# Nanobody designs against D-aminoacyl-tRNA deacylase

The target is D-aminoacyl-tRNA deacylase from Gammaproteobacteria.

Target sequence: MKALLQRVTSAHVTVDQTMVSSIGSGVLVFLAVLKGDGPDQADWLANKIVRYRIFPSEDRPMDRSLVDIEGDALVVPQFTLAAQTARGNRPDFSQAMAPEEARDLFEYFVTSLRSIHPKVKVGSFQENMQVSLVNDGPVTIFLSREPAPVQE

Starting nanobody, numbered sequentially along the chain: QVKLEESGGGSVQAGGSLRLSCAASGHTSGIAFMGWFRQVPGKEREGVARIFTKAGYTWYADSVRDRFTISQDNAKNTVYLQMNSLKLEDTAIYYCTLLYPRSIYSDDFFLVWGQGTQVTVSS

Modelled complex:
Amino acid sequence: MKALLQRVTSAHVTVDQTMVSSIGSGVLVFLAVLKGDGPDQADWLANKIVRYRIFPSEDRPMDRSLVDIEGDALVVPQFTLAAQTARGNRPDFSQAMAPEEARDLFEYFVTSLRSIHPKVKVGSFQENMQVSLVNDGPVTIFLSREPAPVQE
Amino acid sequence: QVKLEESGGGSVQAGGSLRLSCAASGHTSGIAFMGWFRQVPGKEREGVARIFTKAGYTWYADSVRDRFTISQDNAKNTVYLQMNSLKLEDTAIYYCTLLYPRSIYSDDFFLVWGQGTQVTVSS
């Protein structure tokens, strides 16, 4: 499971010119569910996101977590993070989990995240979203938790 | 209003088994965690086990993994915790919990606690 985190002063999601979700200071989370992912990957990422120290303190520029600042998270489904980019110039998304399974695990992830940090808003599991953000820093962190390789 | 009805607690010798039951009255969406926290007096509550009711995904605390099994009967809105190989350290009050949103896209969510069920493990 892959997550791209951006520290933001604000972010929002628009679908068909209607704002569906909005946050102030906090983190924007793009989430990709991959083939072979399960609840263990979701739980690991949820815990990591809320505890990862990317917010400033008086003494240090990257010292406090999302939980420490009581900040907002905006979670956006982003299967395109599954892109395999090593070959050619056409993106390959074959590692992305099938949409129906991915929806269930995305919903699990959001529920897991809310169980440890209630200030969570969600984008749409629709095909088209416009995501607006002000990256604060900039600070962008890539997180990945993969299942153990399956032996044939 | 959703209410939780708990049963199945009691006293058992170390190495024994107990089964907890929790029934939710009132309908919730399948986008929910249902499961148990436990509390030893004077300590904070800790998560024990949960199930994501829509897809049946389970989670267990490391201290109970491989000894406890959570399962569900969605027709009865009921979850079960099978507790095997019980240890003295499993002695606690076990609280059934339900965490559910109005919808996944709503920032309204509800955390419901049961009344608690005493589990006592003796040597």

All structures and outcomes here are computational predictions, and none comes from an assay.

## The binder's aromatic residues

The first design combined Phe33Ile in CDR1 with Phe52Leu in CDR2. Both rings had rested on target Tyr108 and Thr111, with Phe33 also reaching Ser112 and Ser115, and Phe52 reaching Glu107. The result was far inferior to the starting sequence by the score. No reliable binding arrangement emerged, perhaps because two smaller side chains covered this helix poorly.

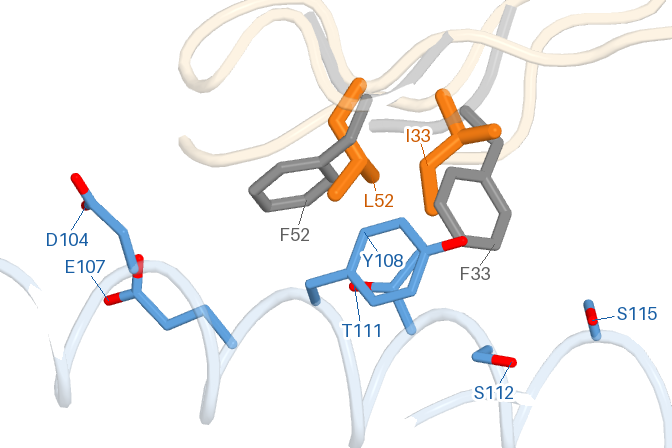
Phe33Ile and Phe52Leu overlaid on the earlier pose near target Tyr108 and Thr111, with old side chains gray, new ones orange and target residues blue. Throughout, dashed lines are the polar contacts of just the one model drawn; only those that persist from model to model count as bonds in the text.

Next came Tyr57Trp in CDR2 and Phe109Tyr in CDR3. Tyr57 had lain against target Pro39, Leu105 and Tyr108, and Phe109 against target Pro118. The predicted effect was positive, and this design became the parent sequence. Trp57 kept the old contacts and added target Asp104. Tyr109 touched target Arg114, Pro118 and Val120 and hydrogen-bonded to the backbone from His117 to Val120. The broader ring, the added hydroxyl or both may have helped.

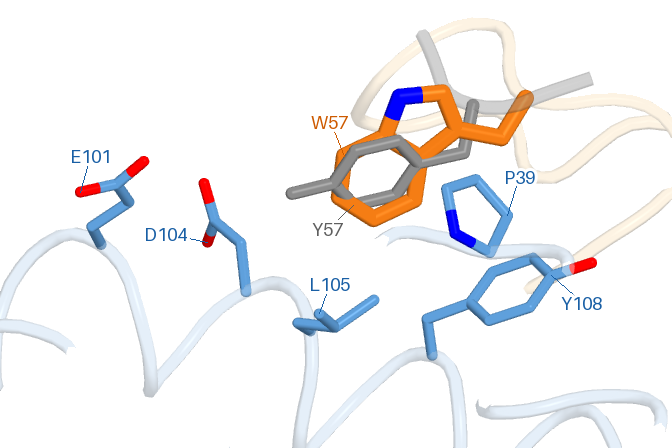
Tyr57Trp beside target Pro39, Asp104, Leu105 and Tyr108.

## CDR2 and its neighbors

Phe52Met was paired with Thr53Val. Phe52 sat on target Glu107, Tyr108 and Thr111, while Thr53 had no lasting contact. By the score, the pair was far inferior to the parent sequence. The model could not place the binder confidently, leaving no contacts to explain why.

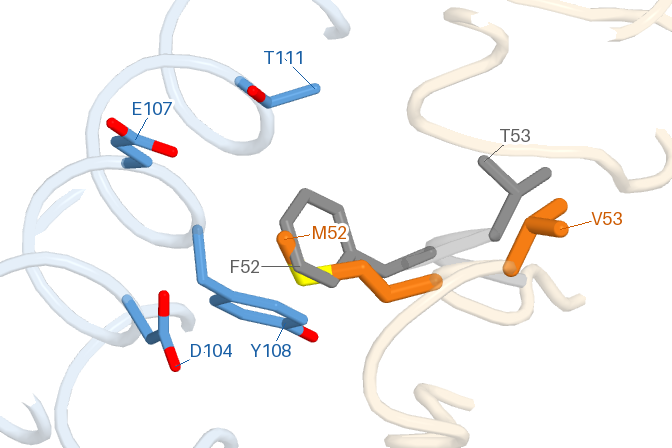
Phe52Met and Thr53Val near target Glu107, Tyr108 and Thr111.

Another design replaced the same ring through Phe52Met and added Pro101Arg in CDR3, where the proline had no stable target partner. The predicted effect was strongly negative. Placement was again uncertain, and neither swap could be blamed alone.

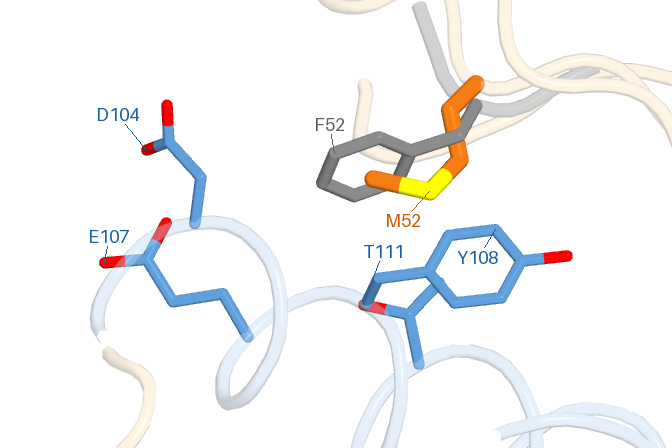
Phe52Met overlaid on the earlier pose, facing target Glu107, Tyr108 and Thr111.

Phe52Lys came with Tyr105Gln. In CDR3, Tyr105 had touched target Val122 and hydrogen-bonded to the backbone of Phe125. This design was far inferior by the score and had no dependable pose. Losing rings at two separate patches may have removed too much packing.

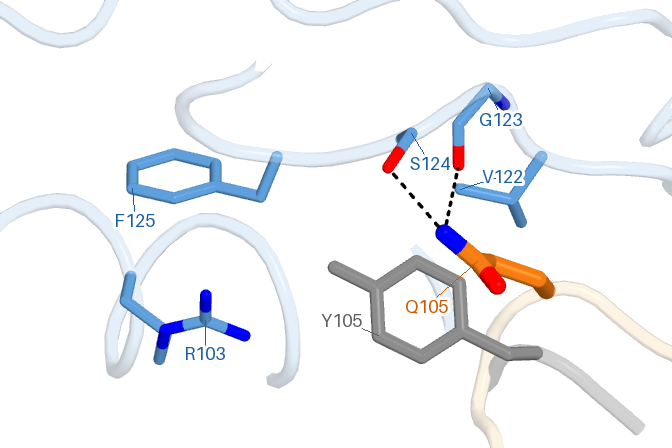
Tyr105Gln near target Val122, Gly123 and Phe125.

## CDR3 and the end of the target helix

Ser106Gln and Tyr109Trp altered two neighbors of target Arg114. Ser106 had formed a backbone hydrogen bond with it, and Tyr109 had also bonded to the target backbone just beyond. The predicted effect was negative, so the parent sequence stayed. Gln106 only grazed Arg114. Trp109 still lay against target Arg114 and Pro118 but made none of tyrosine's hydrogen bonds, suggesting that ring size could not replace those polar links.

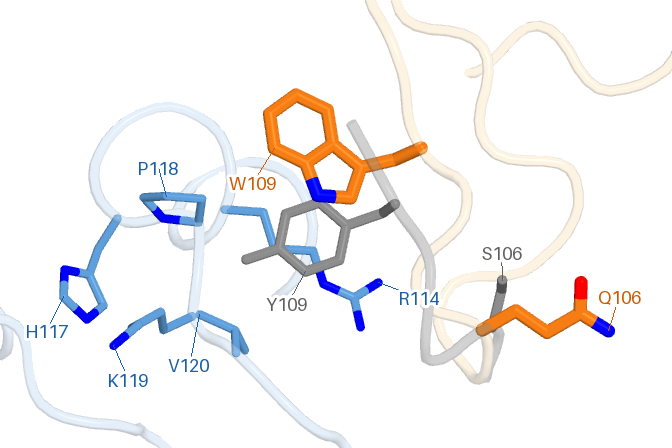
Tyr109Trp and Ser106Gln beside target Arg114 and His117 through Val120.

Phe52Trp enlarged the ring on target Glu107, Tyr108 and Thr111, while Tyr109Arg replaced the ring beside target Pro118. The score placed this design far below the parent sequence. Trp52 kept the same partners. Arg109 hydrogen-bonded to target Thr111 but gave up the backbone bonds and brought its positive charge near target Arg114, a likely repulsion. Salt bridges from binder Arg50 to target Asp43 and from binder Lys54 to target Glu107 also disappeared.

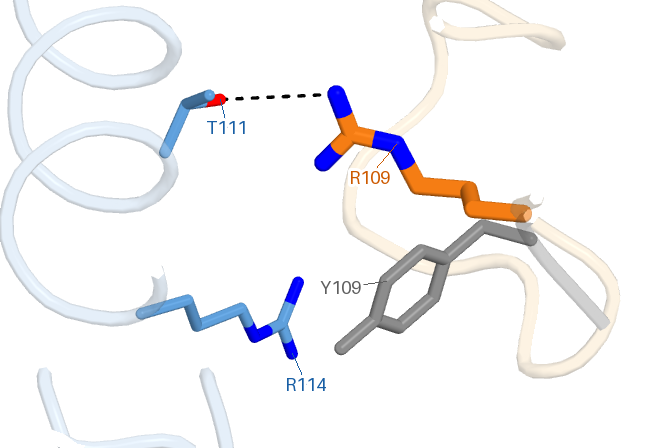
Tyr109Arg near target Thr111 and Arg114, with the old binder overlaid on the new pose.

## Contacts across CDR2 and CDR3

Phe52Tyr added a hydroxyl to the ring on the target helix, and Tyr105Asn shortened the residue reaching target Val122 and Phe125. Their predicted effect was strongly negative. No trustworthy pose was found; asparagine may have been too short to bridge that gap.

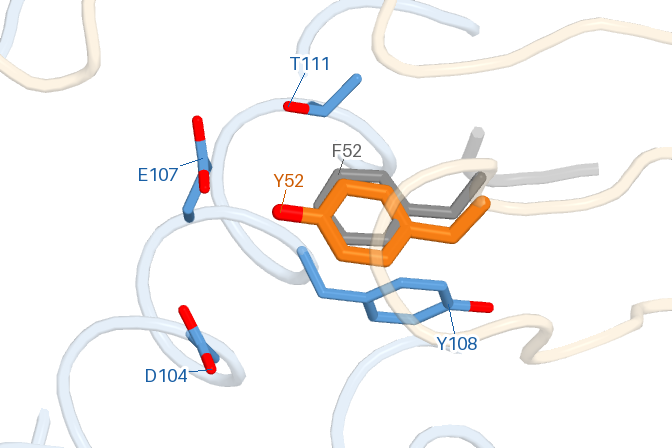
Phe52Tyr beside target Glu107, Tyr108 and Thr111.

Phe52Met was then combined with Tyr109Glu, replacing the rings on target Tyr108 and Pro118, respectively. The design proved far inferior by the score, with no settled pose. Glutamate might have paired with target Arg114, but it offers neither a ring nor a hydroxyl to donate a hydrogen bond.

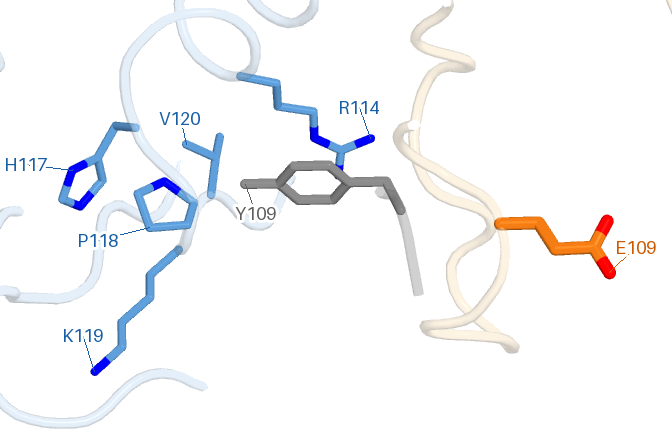
Tyr109Glu overlaid on the earlier pose near target Arg114, Pro118 and Val120.

Phe52Tyr returned alongside Lys54Arg. Next to the Phe52 ring, Lys54 had formed salt bridges with target Asp104 and Glu107. The predicted effect was again strongly negative. The binder's position was unresolved, so the cost of these conservative swaps went unexplained.

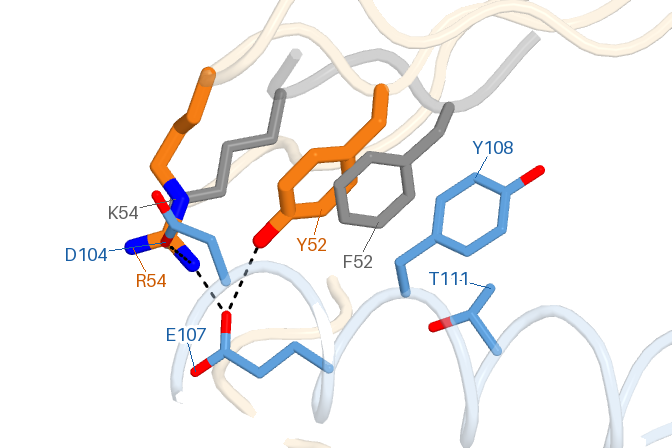
Phe52Tyr and Lys54Arg near target Asp104, Glu107 and Tyr108.

Arg50His and Ile104Glu followed. Arg50 had a salt bridge to target Asp43 and a hydrogen bond to Ser112. Ile104 nestled among target Phe106, Glu107, Val110 and Val122, with a backbone hydrogen bond to Arg114. By the score, this design was far inferior, and it lacked a credible pose. A carboxylate probably suited that largely nonpolar patch poorly, though the shorter, mostly neutral histidine could also have hurt.

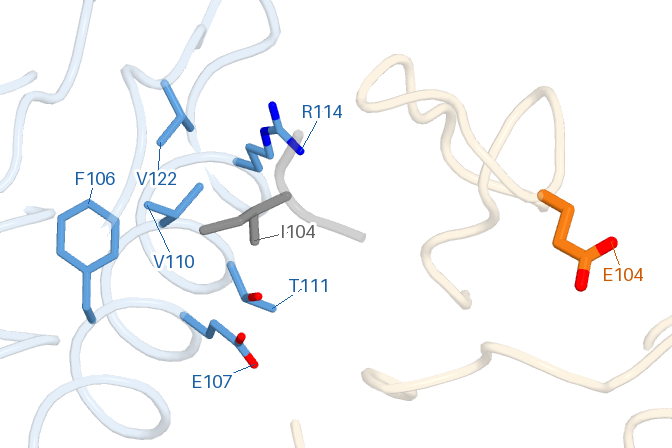
Ile104Glu overlaid on the earlier pose among target Phe106, Glu107, Val110 and Val122.

Trp59Val, Ile104His and Ser106His came together. Trp59 had touched target Asp43, Ile104 had occupied the patch around target Val110, and Ser106 had bonded to target Arg114. The predicted effect was strongly negative, with no reliable placement. Lost nonpolar packing was one possible cause.

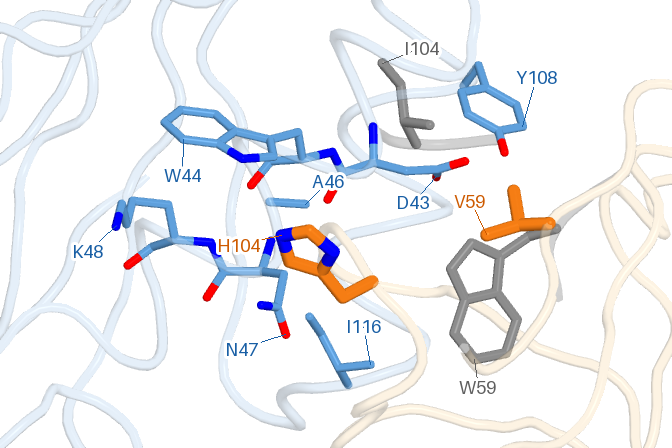
Ile104His and Trp59Val overlaid on the earlier pose, with target Asp43, Asn47, Tyr108 and Ile116 among the residues drawn.

## The target's acidic patch

The next design carried Phe52Met, Ala55Arg and Arg102Glu. Of the old residues, only Phe52 had steady contacts, with target Glu107, Tyr108 and Thr111. The design was superior by the score and became the parent sequence.

Met52 now lay against target Asp104, while Arg55 touched target Glu101 and formed a salt bridge with Asp104. Glu102 made no lasting contact. The interface also shifted: binder Thr58 and Tyr105 gained hydrogen bonds to target Tyr108 and Glu107, respectively, while binder Arg50 lost its bridge to target Asp43. Phe52Met had appeared in three much poorer designs, so its effect seemed to depend on its companions, plausibly Arg55 engaging the acidic patch.

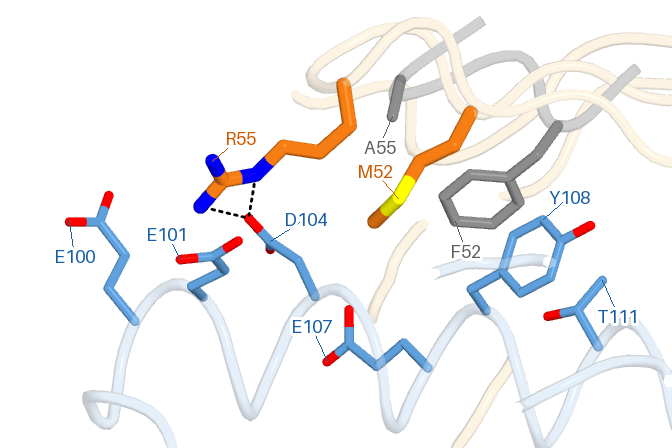
Phe52Met and Ala55Arg near target Glu101, Asp104 and Glu107.

Lys54Ser and Ser106Thr were tried on this background. Lys54 now bridged to target Glu100 and Asp104, while Ser106 only brushed target Arg114. The predicted effect was about neutral, and the parent sequence was kept. Ser54 had little contact with Asp104, and Thr106 remained marginal. Neighboring Arg55 may have made the lysine's salt bridges dispensable.

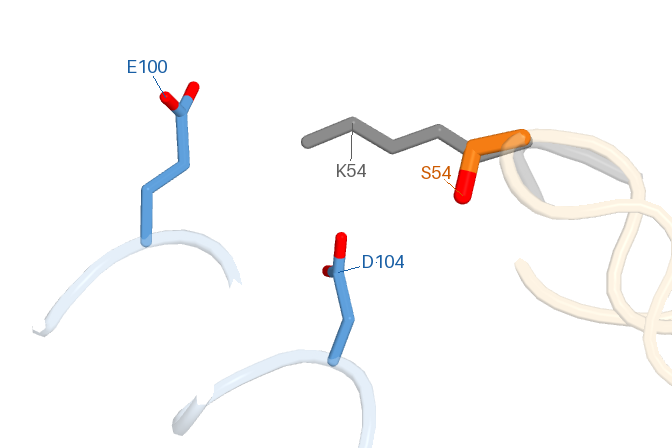
Lys54Ser beside target Glu100 and Asp104.

Pro101Arg and Leu111Asp changed two CDR3 residues without steady target contacts. This design was superior by the score and replaced the parent sequence. Arg101 formed salt bridges with target Asp104 and Glu107, despite lying against the like-charged target Arg103. Asp111 stayed out of contact, and binder Arg50 lost a hydrogen bond to target Ser115. The new bridges were a plausible source of the gain, although neither swap was isolated and Pro101Arg had earlier appeared in a much poorer design.

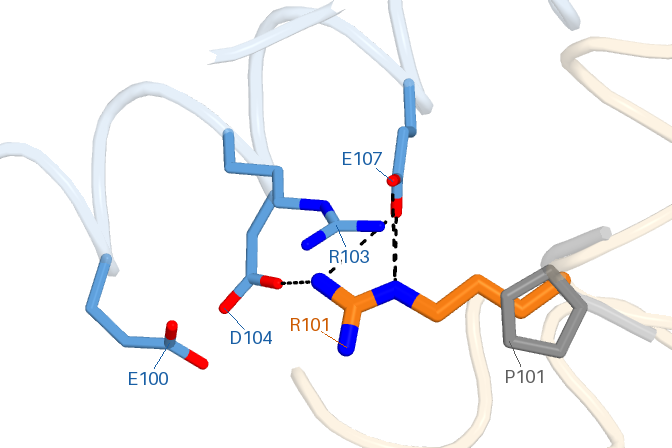
Pro101Arg among target Glu100, Arg103, Asp104 and Glu107.

## What the target favors

That last design was the best overall, far superior to the start by the score and with a confidently predicted interface. It carried Phe52Met, Ala55Arg, Tyr57Trp, Pro101Arg, Arg102Glu, Phe109Tyr and Leu111Asp.

Final sequence: QVKLEESGGGSVQAGGSLRLSCAASGHTSGIAFMGWFRQVPGKEREGVARIMTKRGWTWYADSVRDRFTISQDNAKNTVYLQMNSLKLEDTAIYYCTLLYRESIYSDDYFDVWGQGTQVTVSS

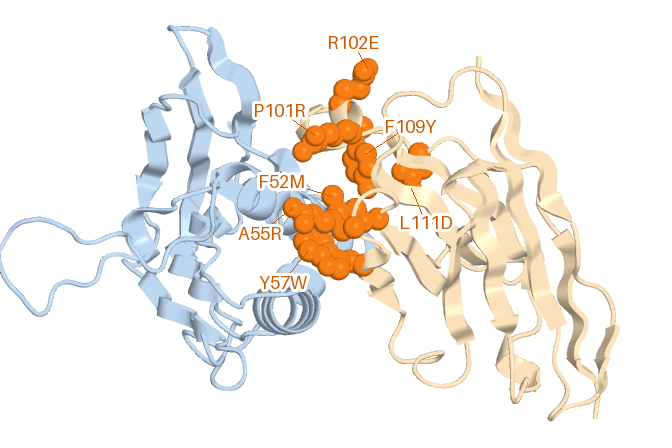
The final complex, with the target pale blue, the binder pale orange and side chains that differ from the start as orange spheres.

The predictions favor positive side chains at binder positions 55 and 101, facing target Asp104 and Glu107, with Lys54 apparently optional once Arg55 is present. They favor aromatic cover around target Tyr108 from binder Phe33, Trp57 and Trp59. In CDR3, they favor nonpolar Ile104 against target Val110, Tyr105 reaching target Val122 and Phe125, and Tyr109 beside target Arg114, although its earlier backbone bonds were absent from the final model.

The predictions argue against charged residues at binder position 109 and against polar replacements for binder Ile104 or Tyr105. Replacing Phe52 fared well only as methionine accompanied by Arg55 and Glu102. Because every design combined swaps, these preferences are best read as applying to combinations.